Mutating a minibinder against trehalose 6-phosphate phosphatase

The surface in question consisted mostly of beta strands and neighboring loops on trehalose 6-phosphate phosphatase from Enterobacteriaceae, with a mix of aromatic, aliphatic and charged side chains. All structures and binding effects described here were predicted, and nothing was measured.

Target sequence, possibly one domain of the enzyme: MADLLTAPPVLPGKYAWFFDLDGTLAGIQPHPDDVVVPDTVLEDLHQLSQMNAGALALISGRSMAELDMLAGPYHFPLAGVHGAERRDIHDQLHIVSLPEALINTLHAELIASLAQLPGTELEAKGMAFALHYRQAPHHEAAIFSIARCLADAHPQLALQPGKCVVEIKPEG

Starting minibinder, 73 residues: RRRIYVFVLRLDGPQGYVIRAYAEDDDIEVEETPRPNVRPRFPPKFGDDDDIRDVFDAALENVWDYIDDPFDR

Folding the sequences together gives this model.
């Protein structure tokens, strides 16, 4: 783990700390189930949290259940599944999800739509879909049209543009 | 190069910054970037009377706006 206490100096005041898990707090492993956060790291995070009124969270693509298993005996604020699952500092759960039927419908429609756009790629991420067009930049307008139509038809959805990608994700 | 992401926000002020630590052969490089125009996103409103824990929750809700897109990893 990088020694994050040596990067920023200890200063007066309170700071919020947000740690990415994989590759930051735990070594990258070939299989995600083999990832372990060392007990000494967890104790350091606990102490840092106590110094900052509990303002320390783990952020990850992993589920909150996985993050809690990795955190051992400690109970931290969490942002899992890239923000779709959160446990805030007041211990309130914020779960942003889509109905399974909607997910299945979106997936089938996106497969069909992108099949008409050679060089594009669909990435299904559970509750989100990423429409990649880096290898087919001439399809950018078509990709955005597809994404916009879906977002207009389903108020539960939000669009997040990125570098040669548009993500369709739960509103939240 | 292995990227290590830590985001640190000063809770008692309107400023914050993204801290990215890069670990390479036991050397740690720290990149400190002021947050870009975050007034409409985070924190939306911040004053002396705001509960510091509520400020943290607003930051947690919006944390992905302030770090590199994890989908590109």
């Amino acid at each position: 783990m990088a020694d994050l206490l040596t990067a920023p100096p200890v200063l007066p005041g309170k700071y919020a700390w947000f740690f990415d898990l994989d590759g930051t707090l735990a070594g990258i492993q070939p299989h995600p189930d083999d990832v372990v956060v060392p007990d000494t790291v967890l104790e350091d995070l606990h102490q840092l949290s106590q110094m900052n009124a509990g303002a320390l969270a783990l952020i990850s693509g992993r589920s909150m259940a996985e993050l809690d298993m990795l955190a051992g005996p400690y109970h931290f604020p969490l942002a899992g599944v890239h923000g779709a699952e959160r446990r805030d500092i007041h211990d309130q759960l914020h779960i942003v999800s889509l109905p399974e039927a909607l997910i299945n419908t979106l997936h089938a429609e996106l497969i069909a739509s992108l099949a008409q756009l050679p060089g594009t790629e669909l990435e299904a991420k559970g509750m989100a879909f990423a429409l990649h067009y880096r290898q087919a930049p001439h399809h950018e307008a078509a990709i955005f049209s597809i994404a916009r139509c879906l977002a207009d038809a389903h108020p539960q959805l939000a669009l997040q543009p990125g570098k040669c990608v548009v993500e369709i994700k739960p509103e939240g | 190069r292995r990227r290590i992401y830590v985001f640190v926000l000063r809770l008692d002020g309107p400023q914050g910054y993204v801290i990215r630590a890069y670990a390479e052969d036991d050397d740690i490089e720290v990149e400190e970037t002021p947050r870009p125009n975050v007034r409409p996103r985070f924190p939306p409103k911040f004053g002396d009377d705001d509960d510091i824990r509520d400020v943290f929750d607003a930051a947690l809700e919006n944390v992905w706006d302030y770090i590199d897109d994890p989908f590109d990893r």

Each variant was built on the best design so far, called the baseline, and compared with it. Mutations always refer to the binder. The starting design could not be placed on the target with confidence.

1. I4L+I52D was computed to be neutral. It swapped one aliphatic side chain for another in the binder's first strand and put a charge in its helix. Neither design had a reliable pose, so there were no contacts to interpret, and the baseline stayed.

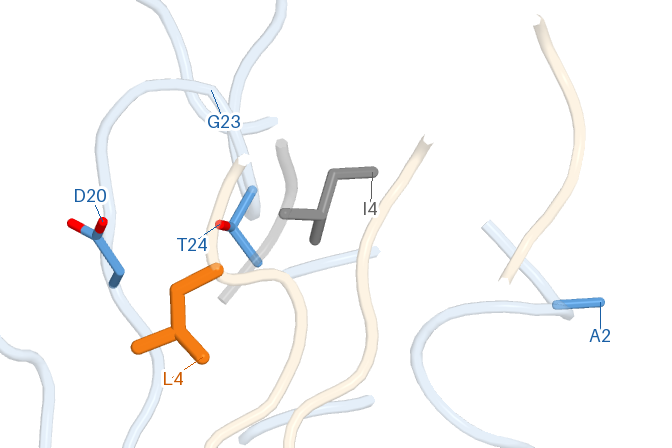
I4L near target Ala2, Asp20, Gly23 and Thr24, with the old side chain gray, the new one orange and target residues blue. Here and below, any dashes link polar atoms that lie close in one sampled model; the description keeps to bonds found in a majority of the models.

2. I4Q was also computed to be neutral. A polar amide at this strand position left the binder's placement just as uncertain, and it was not kept.

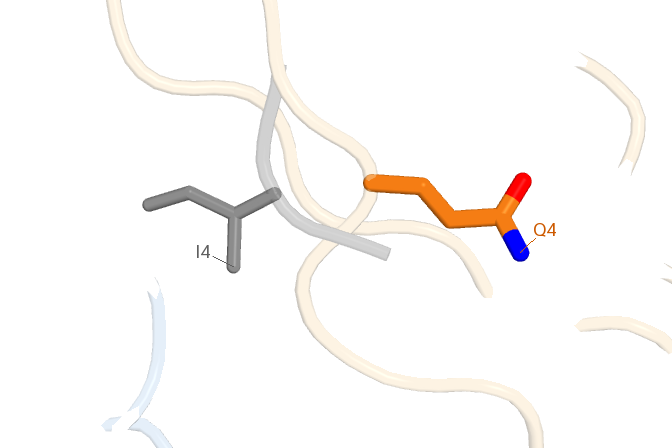
I4Q with the old binder overlaid on the new pose, and no target residue close enough to draw.

3. R10E+D54E made no appreciable computed difference. Reversing a charge in the first strand and lengthening an acid in the helix still gave no trustworthy pose, so both were dropped.

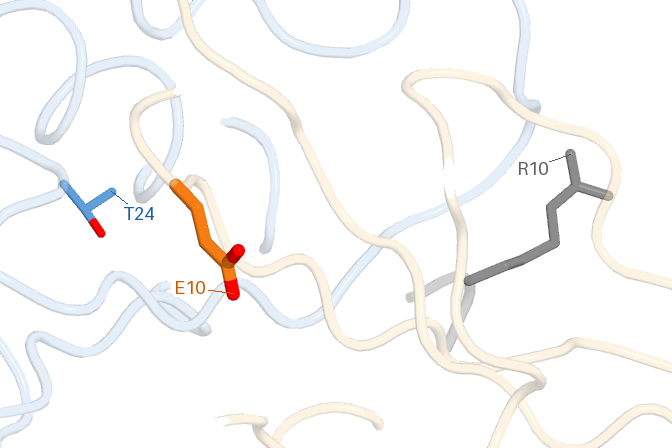
R10E near target Thr24, with the old binder overlaid on the new pose.

4. P40D was computed to be favorable and became the baseline. The binder now had a pose that could be interpreted, yet its loop residue Asp40 made no consistent contact with the target. Replacing a rigid proline may have let the loop or fold settle differently, but the contacts did not explain the gain.

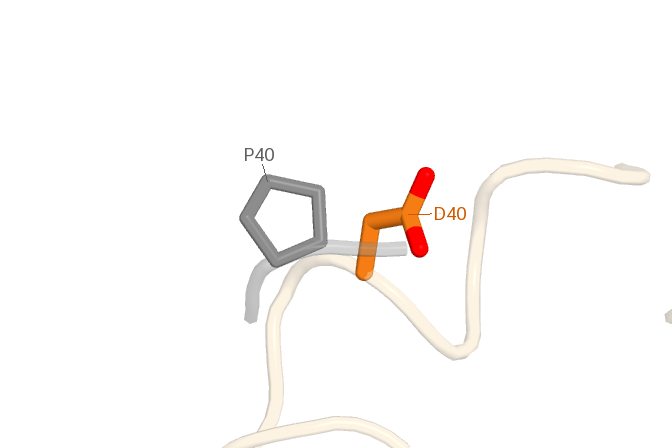
P40D with the old binder overlaid on the new pose, and no target residue within drawing range.

5. D57N was computed to be unfavorable and was set aside. In the binder's helix, Asp57 had rested against target Asp88 and Ile89 and hydrogen bonded to the Ile89 backbone and to His90. The amide removed a negative charge close to Asp88, but the pose became unreliable. In this background, the acid's hydrogen bonding may have been worth more than the repulsion cost.

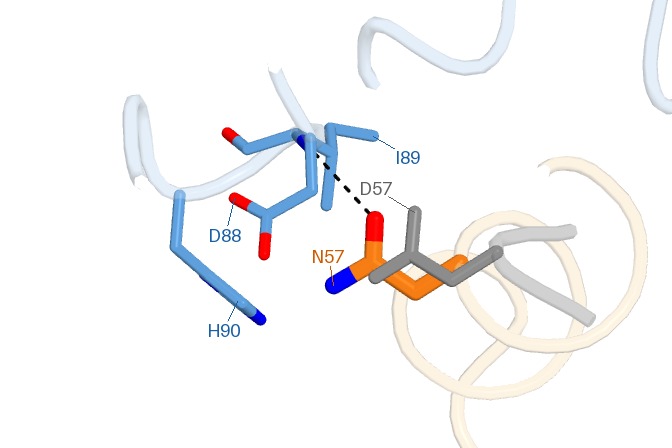
D57N beside target Asp88, Ile89 and His90.

6. F56Y was computed to be strongly unfavorable and was rejected. Phe56 of the binder's helix had occupied a hydrophobic pocket formed by target Ala16, Phe18, Ala55, Leu56, Ala57, Pro77 and Ile89. With tyrosine, no dependable pose remained. A buried hydroxyl needs both room and a hydrogen bonding partner, and this pocket probably lacked one or both.

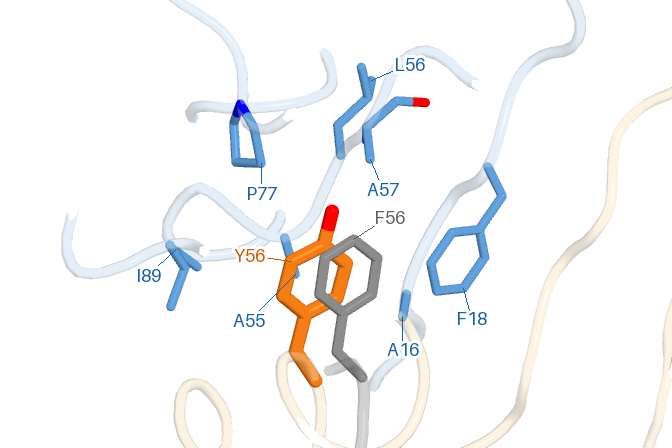
F56Y among target Ala16, Phe18, Ala55, Leu56, Ala57, Pro77 and Ile89.

7. For I4V, the computed effect was neutral. Binder Ile4 had only grazed target Asp20, whereas the smaller valine leaned on target Leu4. The new hydrophobic contact brought no clear benefit, and isoleucine stayed.

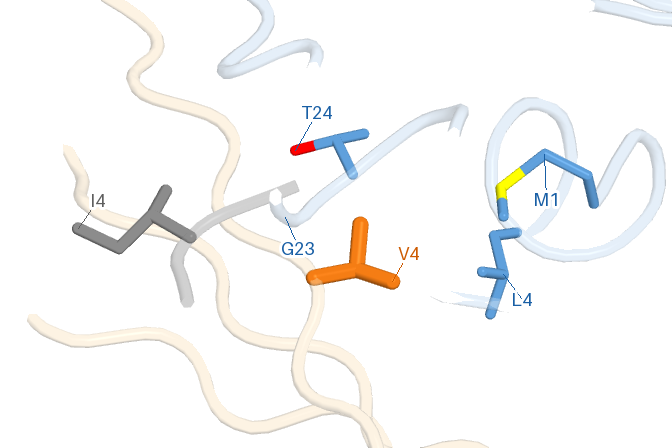
I4V near target Met1, Leu4, Gly23 and Thr24, with the old binder overlaid on the new pose.

8. I4L+I52D, this time on the Asp40 baseline, was computed to be favorable, and both were carried forward. Binder Ile52 had scarcely reached target Lys14, while Asp52 formed a salt bridge with it. Binder Leu4 only brushed target Asp20, Gly23 and Thr24. Elsewhere, binder Leu9 gained contact with target Phe18 as binder Ala59 lost it. The charge pair was a plausible contributor, although the mutations were not separated here. Their neutral showing in variant 1 suggested that they needed a settled pose to help.

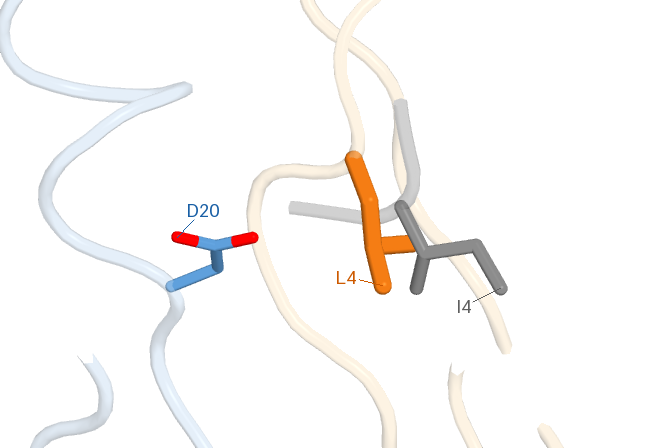
I4L beside target Asp20.

9. V8A+D12V was computed to be unfavorable and was discarded. Ala8 in the binder's strand still met target Tyr15 and Trp17, with less hydrophobic surface than valine had offered. In the following loop, Asp12 had touched target Gly13 and Lys14 and hydrogen bonded to the Lys14 backbone, while Val12 made no lasting contact. Binder Tyr17 also lost its hold on target Leu11 and Tyr15. Either mutation could have been responsible.

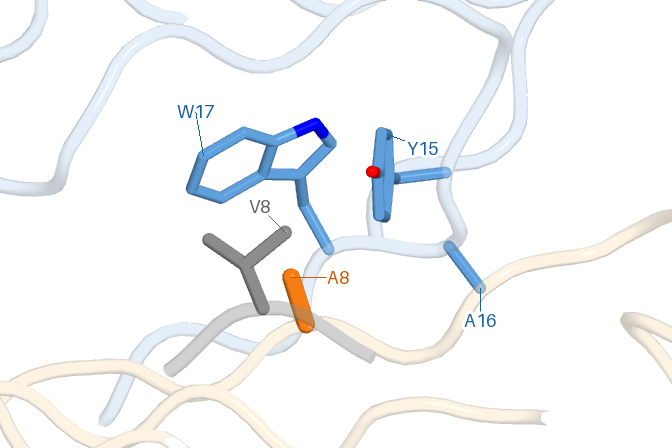
V8A next to target Tyr15, Ala16 and Trp17.

10. R53A+F56A was computed to be unfavorable, leaving the baseline unchanged. Binder Arg53 had lain against target Ile89 and His90 and hydrogen bonded to the Ile89 backbone, and Phe56 had filled the hydrophobic pocket. The alanines made only glancing contact at these sites. An emptied pocket and a missing hydrogen bond were both likely costs, in unknown proportion.

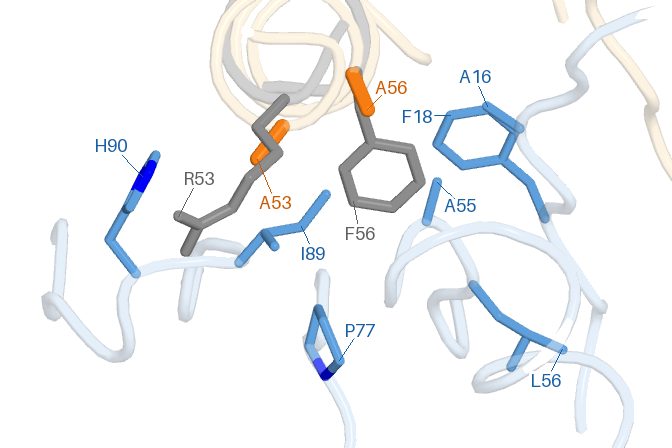
R53A+F56A with target Ala16, Phe18, Ala55, Leu56, Pro77, Ile89 and His90.

11. Y5N+R10P was computed to be favorable and became the new baseline. Binder Tyr5 had rested on target Met1, Leu4 and Thr24 while pairing its backbone with that of Asp20. Asn5 kept the pairing, added a further hydrogen bond to Asp20 and bonded to Thr24 through its backbone. Pro10 contacted target Tyr15, as Arg10 had. Binder Leu4 gained contact with target Phe19 and Ala59 with Phe18, though binder Val6 and Leu9 lost contacts. A small polar residue seemed suited to Asp20, but the proline may have shared the credit.

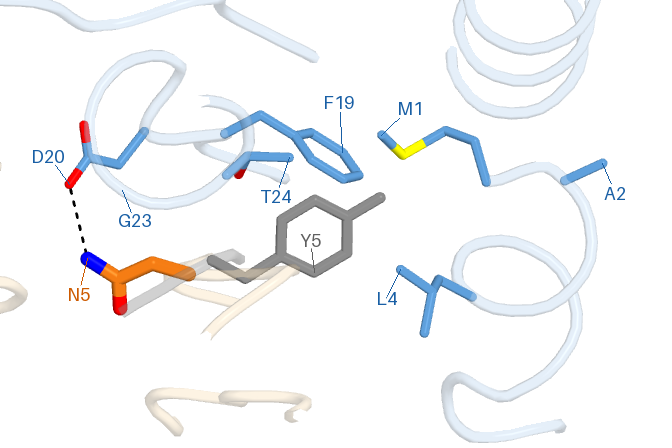
Y5N near target Met1, Leu4, Phe19, Asp20 and Thr24.

12. R53I was computed to be unfavorable, so arginine stayed. Isoleucine still lay against target Ile89 and His90, but its side chain could not hydrogen bond to the Ile89 backbone. The bond from binder Asp57 to target His90 disappeared too. This part of the helix apparently benefited from a long side chain with a polar tip.

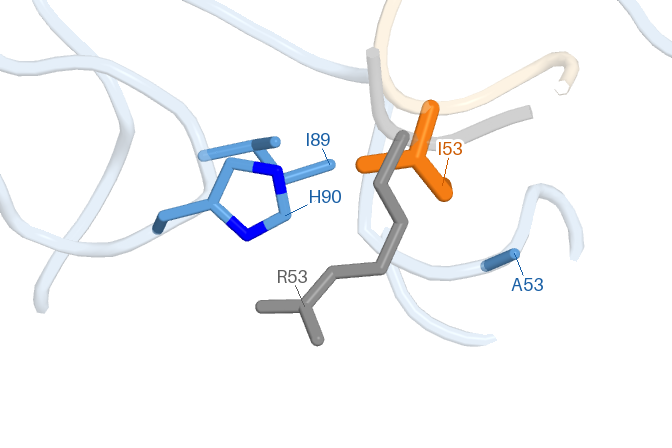
R53I near target Ala53, Ile89 and His90, with the old binder overlaid on the new pose.

13. L60F was computed to be unfavorable and was not retained. Leu60 in the binder's helix had contacted target Phe18 and Asp88. Phenylalanine also reached target Ala57, Pro77, Leu78, Ala79 and Arg86, but the pose shifted. Binder Phe56 lost touch with target Leu56 and Ala57, and binder Leu4 with target Phe19. The larger ring probably won its extra contacts by displacing well-fitted neighbors.

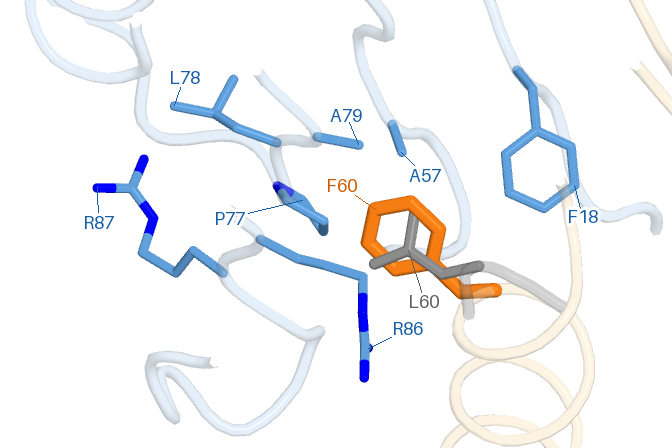
L60F among target Phe18, Ala57, Pro77, Leu78, Ala79, Arg86 and Arg87.

14. The computed effect of L9A was unfavorable, and leucine remained. Both residues made the same backbone hydrogen bond to target Ala16, so the direct contacts offered no explanation. Binder Leu4 lost target Phe19 while binder Val6 regained Trp17. The leucine side chain may have supported the binder's own fold or the seating of its strand.

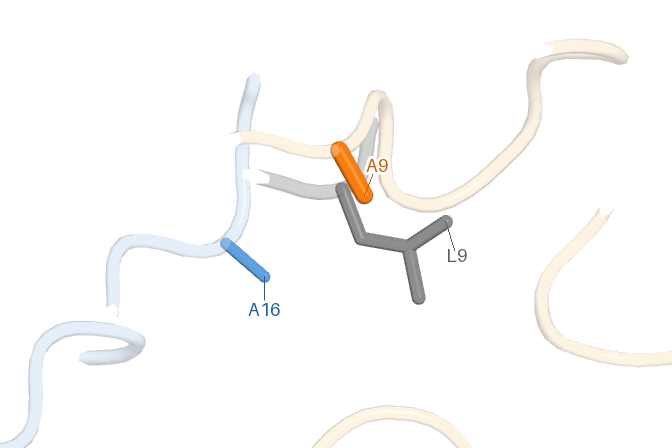
L9A beside target Ala16, with the old binder overlaid on the new pose.

15. D57N+D68N was computed to be neutral and was not adopted. Binder Asn57 kept the contact with target Asp88 and the hydrogen bond to the Ile89 backbone, shedding both the charge repulsion and the bond to His90. Those effects may have canceled. Binder loop position 68 had no steady partner before or after. Unlike in variant 5, the pose survived with Asn57.

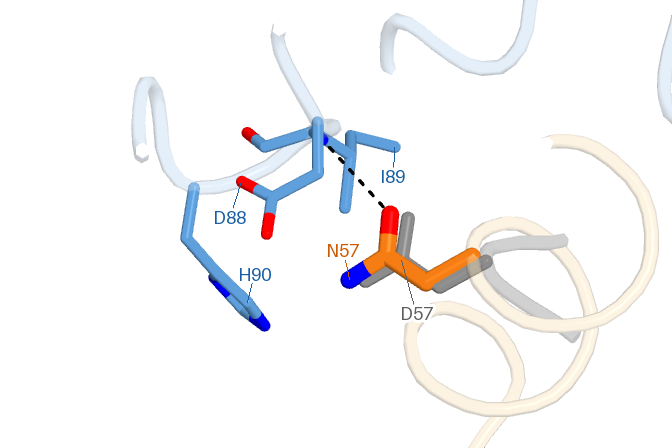
D57N near target Asp88, Ile89 and His90, with the old binder overlaid on the new pose.

16. L4I was computed to be unfavorable and was dropped. Binder Leu4 had rested on target Phe19, whereas isoleucine met target Met1 and Leu4 instead. The isomers differ in where they branch, and in this background leucine's shape seemed better able to reach the aromatic ring.

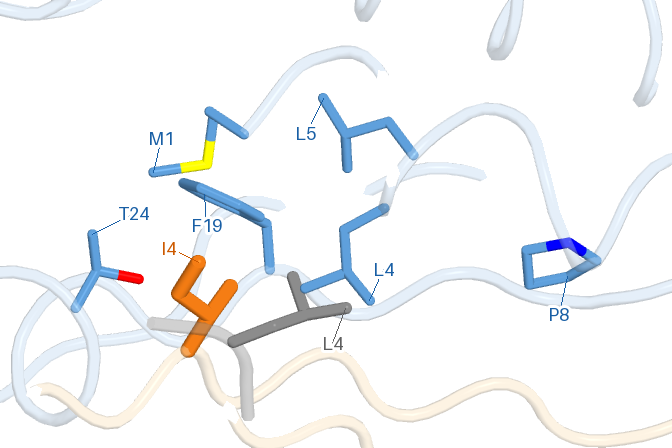
L4I near target Met1, Leu4, Leu5, Pro8, Phe19 and Thr24.

17. F7W+D57N was computed to be unfavorable, and neither was kept. Like Phe7, binder Trp7 lay against target Phe18 and paired with its backbone. Asn57 behaved as in variant 15, and binder Asp65 came close to the like-charged target Glu167. The neutral result of that earlier variant cast suspicion on the bulkier indole, though F7W was never tried alone.

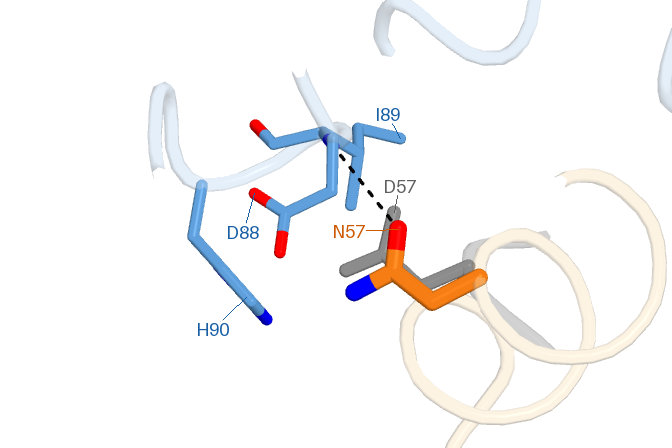
D57N with target Asp88, Ile89 and His90, the old binder overlaid on the new pose.

18. R1Q+D57N was computed to be favorable, and both were kept. At the tip of the binder's strand, Arg1 had just skimmed target Ile28, and Gln1 had no regular partner. Binder Asn57 stayed against target Asp88 and Ile89 and retained the bond to the Ile89 backbone, losing the His90 bond along with the repulsive charge. Relief of that repulsion may have helped, but the mixed history of D57N showed that its value depended on context, and the contacts gave no clear role to R1Q.

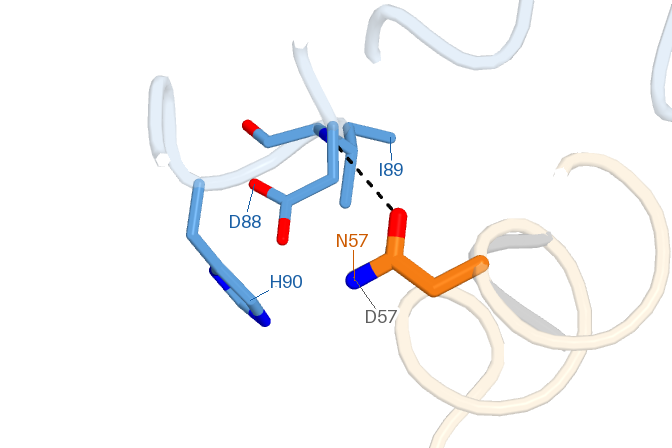
D57N beside target Asp88, Ile89 and His90, with the old binder overlaid on the new pose.

The best design overall carried R1Q+I4L+Y5N+R10P+P40D+I52D+D57N. It was computed to be far more favorable than the start, and its interface was predicted with confidence.

Final sequence: QRRLNVFVLPLDGPQGYVIRAYAEDDDIEVEETPRPNVRDRFPPKFGDDDDDRDVFNAALENVWDYIDDPFDR

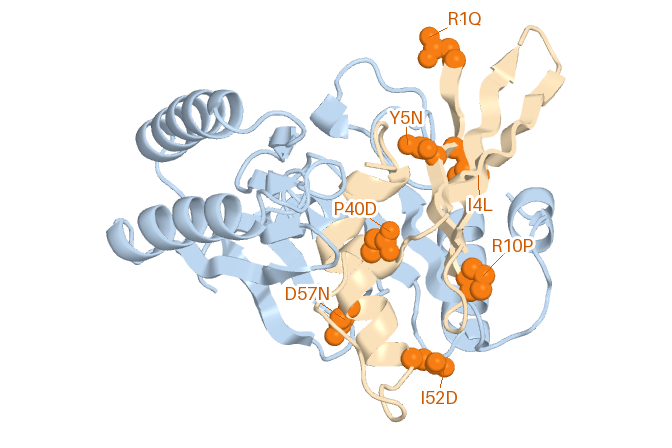
The final complex, with the target pale blue, the binder pale orange and side chains that differ from the start as orange spheres.

The predictions favored a binder that laid a strand alongside the target's, with the backbones of binder Asn5, Phe7, Leu9 and Leu11 bonded to target Asp20, Phe18, Ala16 and Lys14. Hydrophobic side chains at binder positions 4 and 6 through 8 covered target Tyr15, Trp17, Phe18 and Phe19. Leucine was preferred at 4 and 9, and the small polar Asn5, introduced with Pro10, suited target Asp20.

On the binder's helix, the predictions favored phenylalanine at 56 in the hydrophobic pocket, a moderately sized leucine at 60, arginine at 53 against target Ile89 and His90, and a hydrogen bonding side chain at 57. Binder Val63, Trp64 and Ile67 covered target Ile59, while binder Arg41, Glu61, Asp65 and Arg73 formed salt bridges with target Glu123, Lys169, Lys125 and Glu121, respectively, though none of these positions was varied. Binder Asp40 helped without touching the target, and the salt bridge from Asp52 was not among the final contacts.

The predictions argued most strongly against a hydroxyl on the ring at binder position 56. They also disfavored extra bulk at 60 and possibly 7, a purely aliphatic side chain at 53, and trimming the strand's hydrophobic side chains to alanine.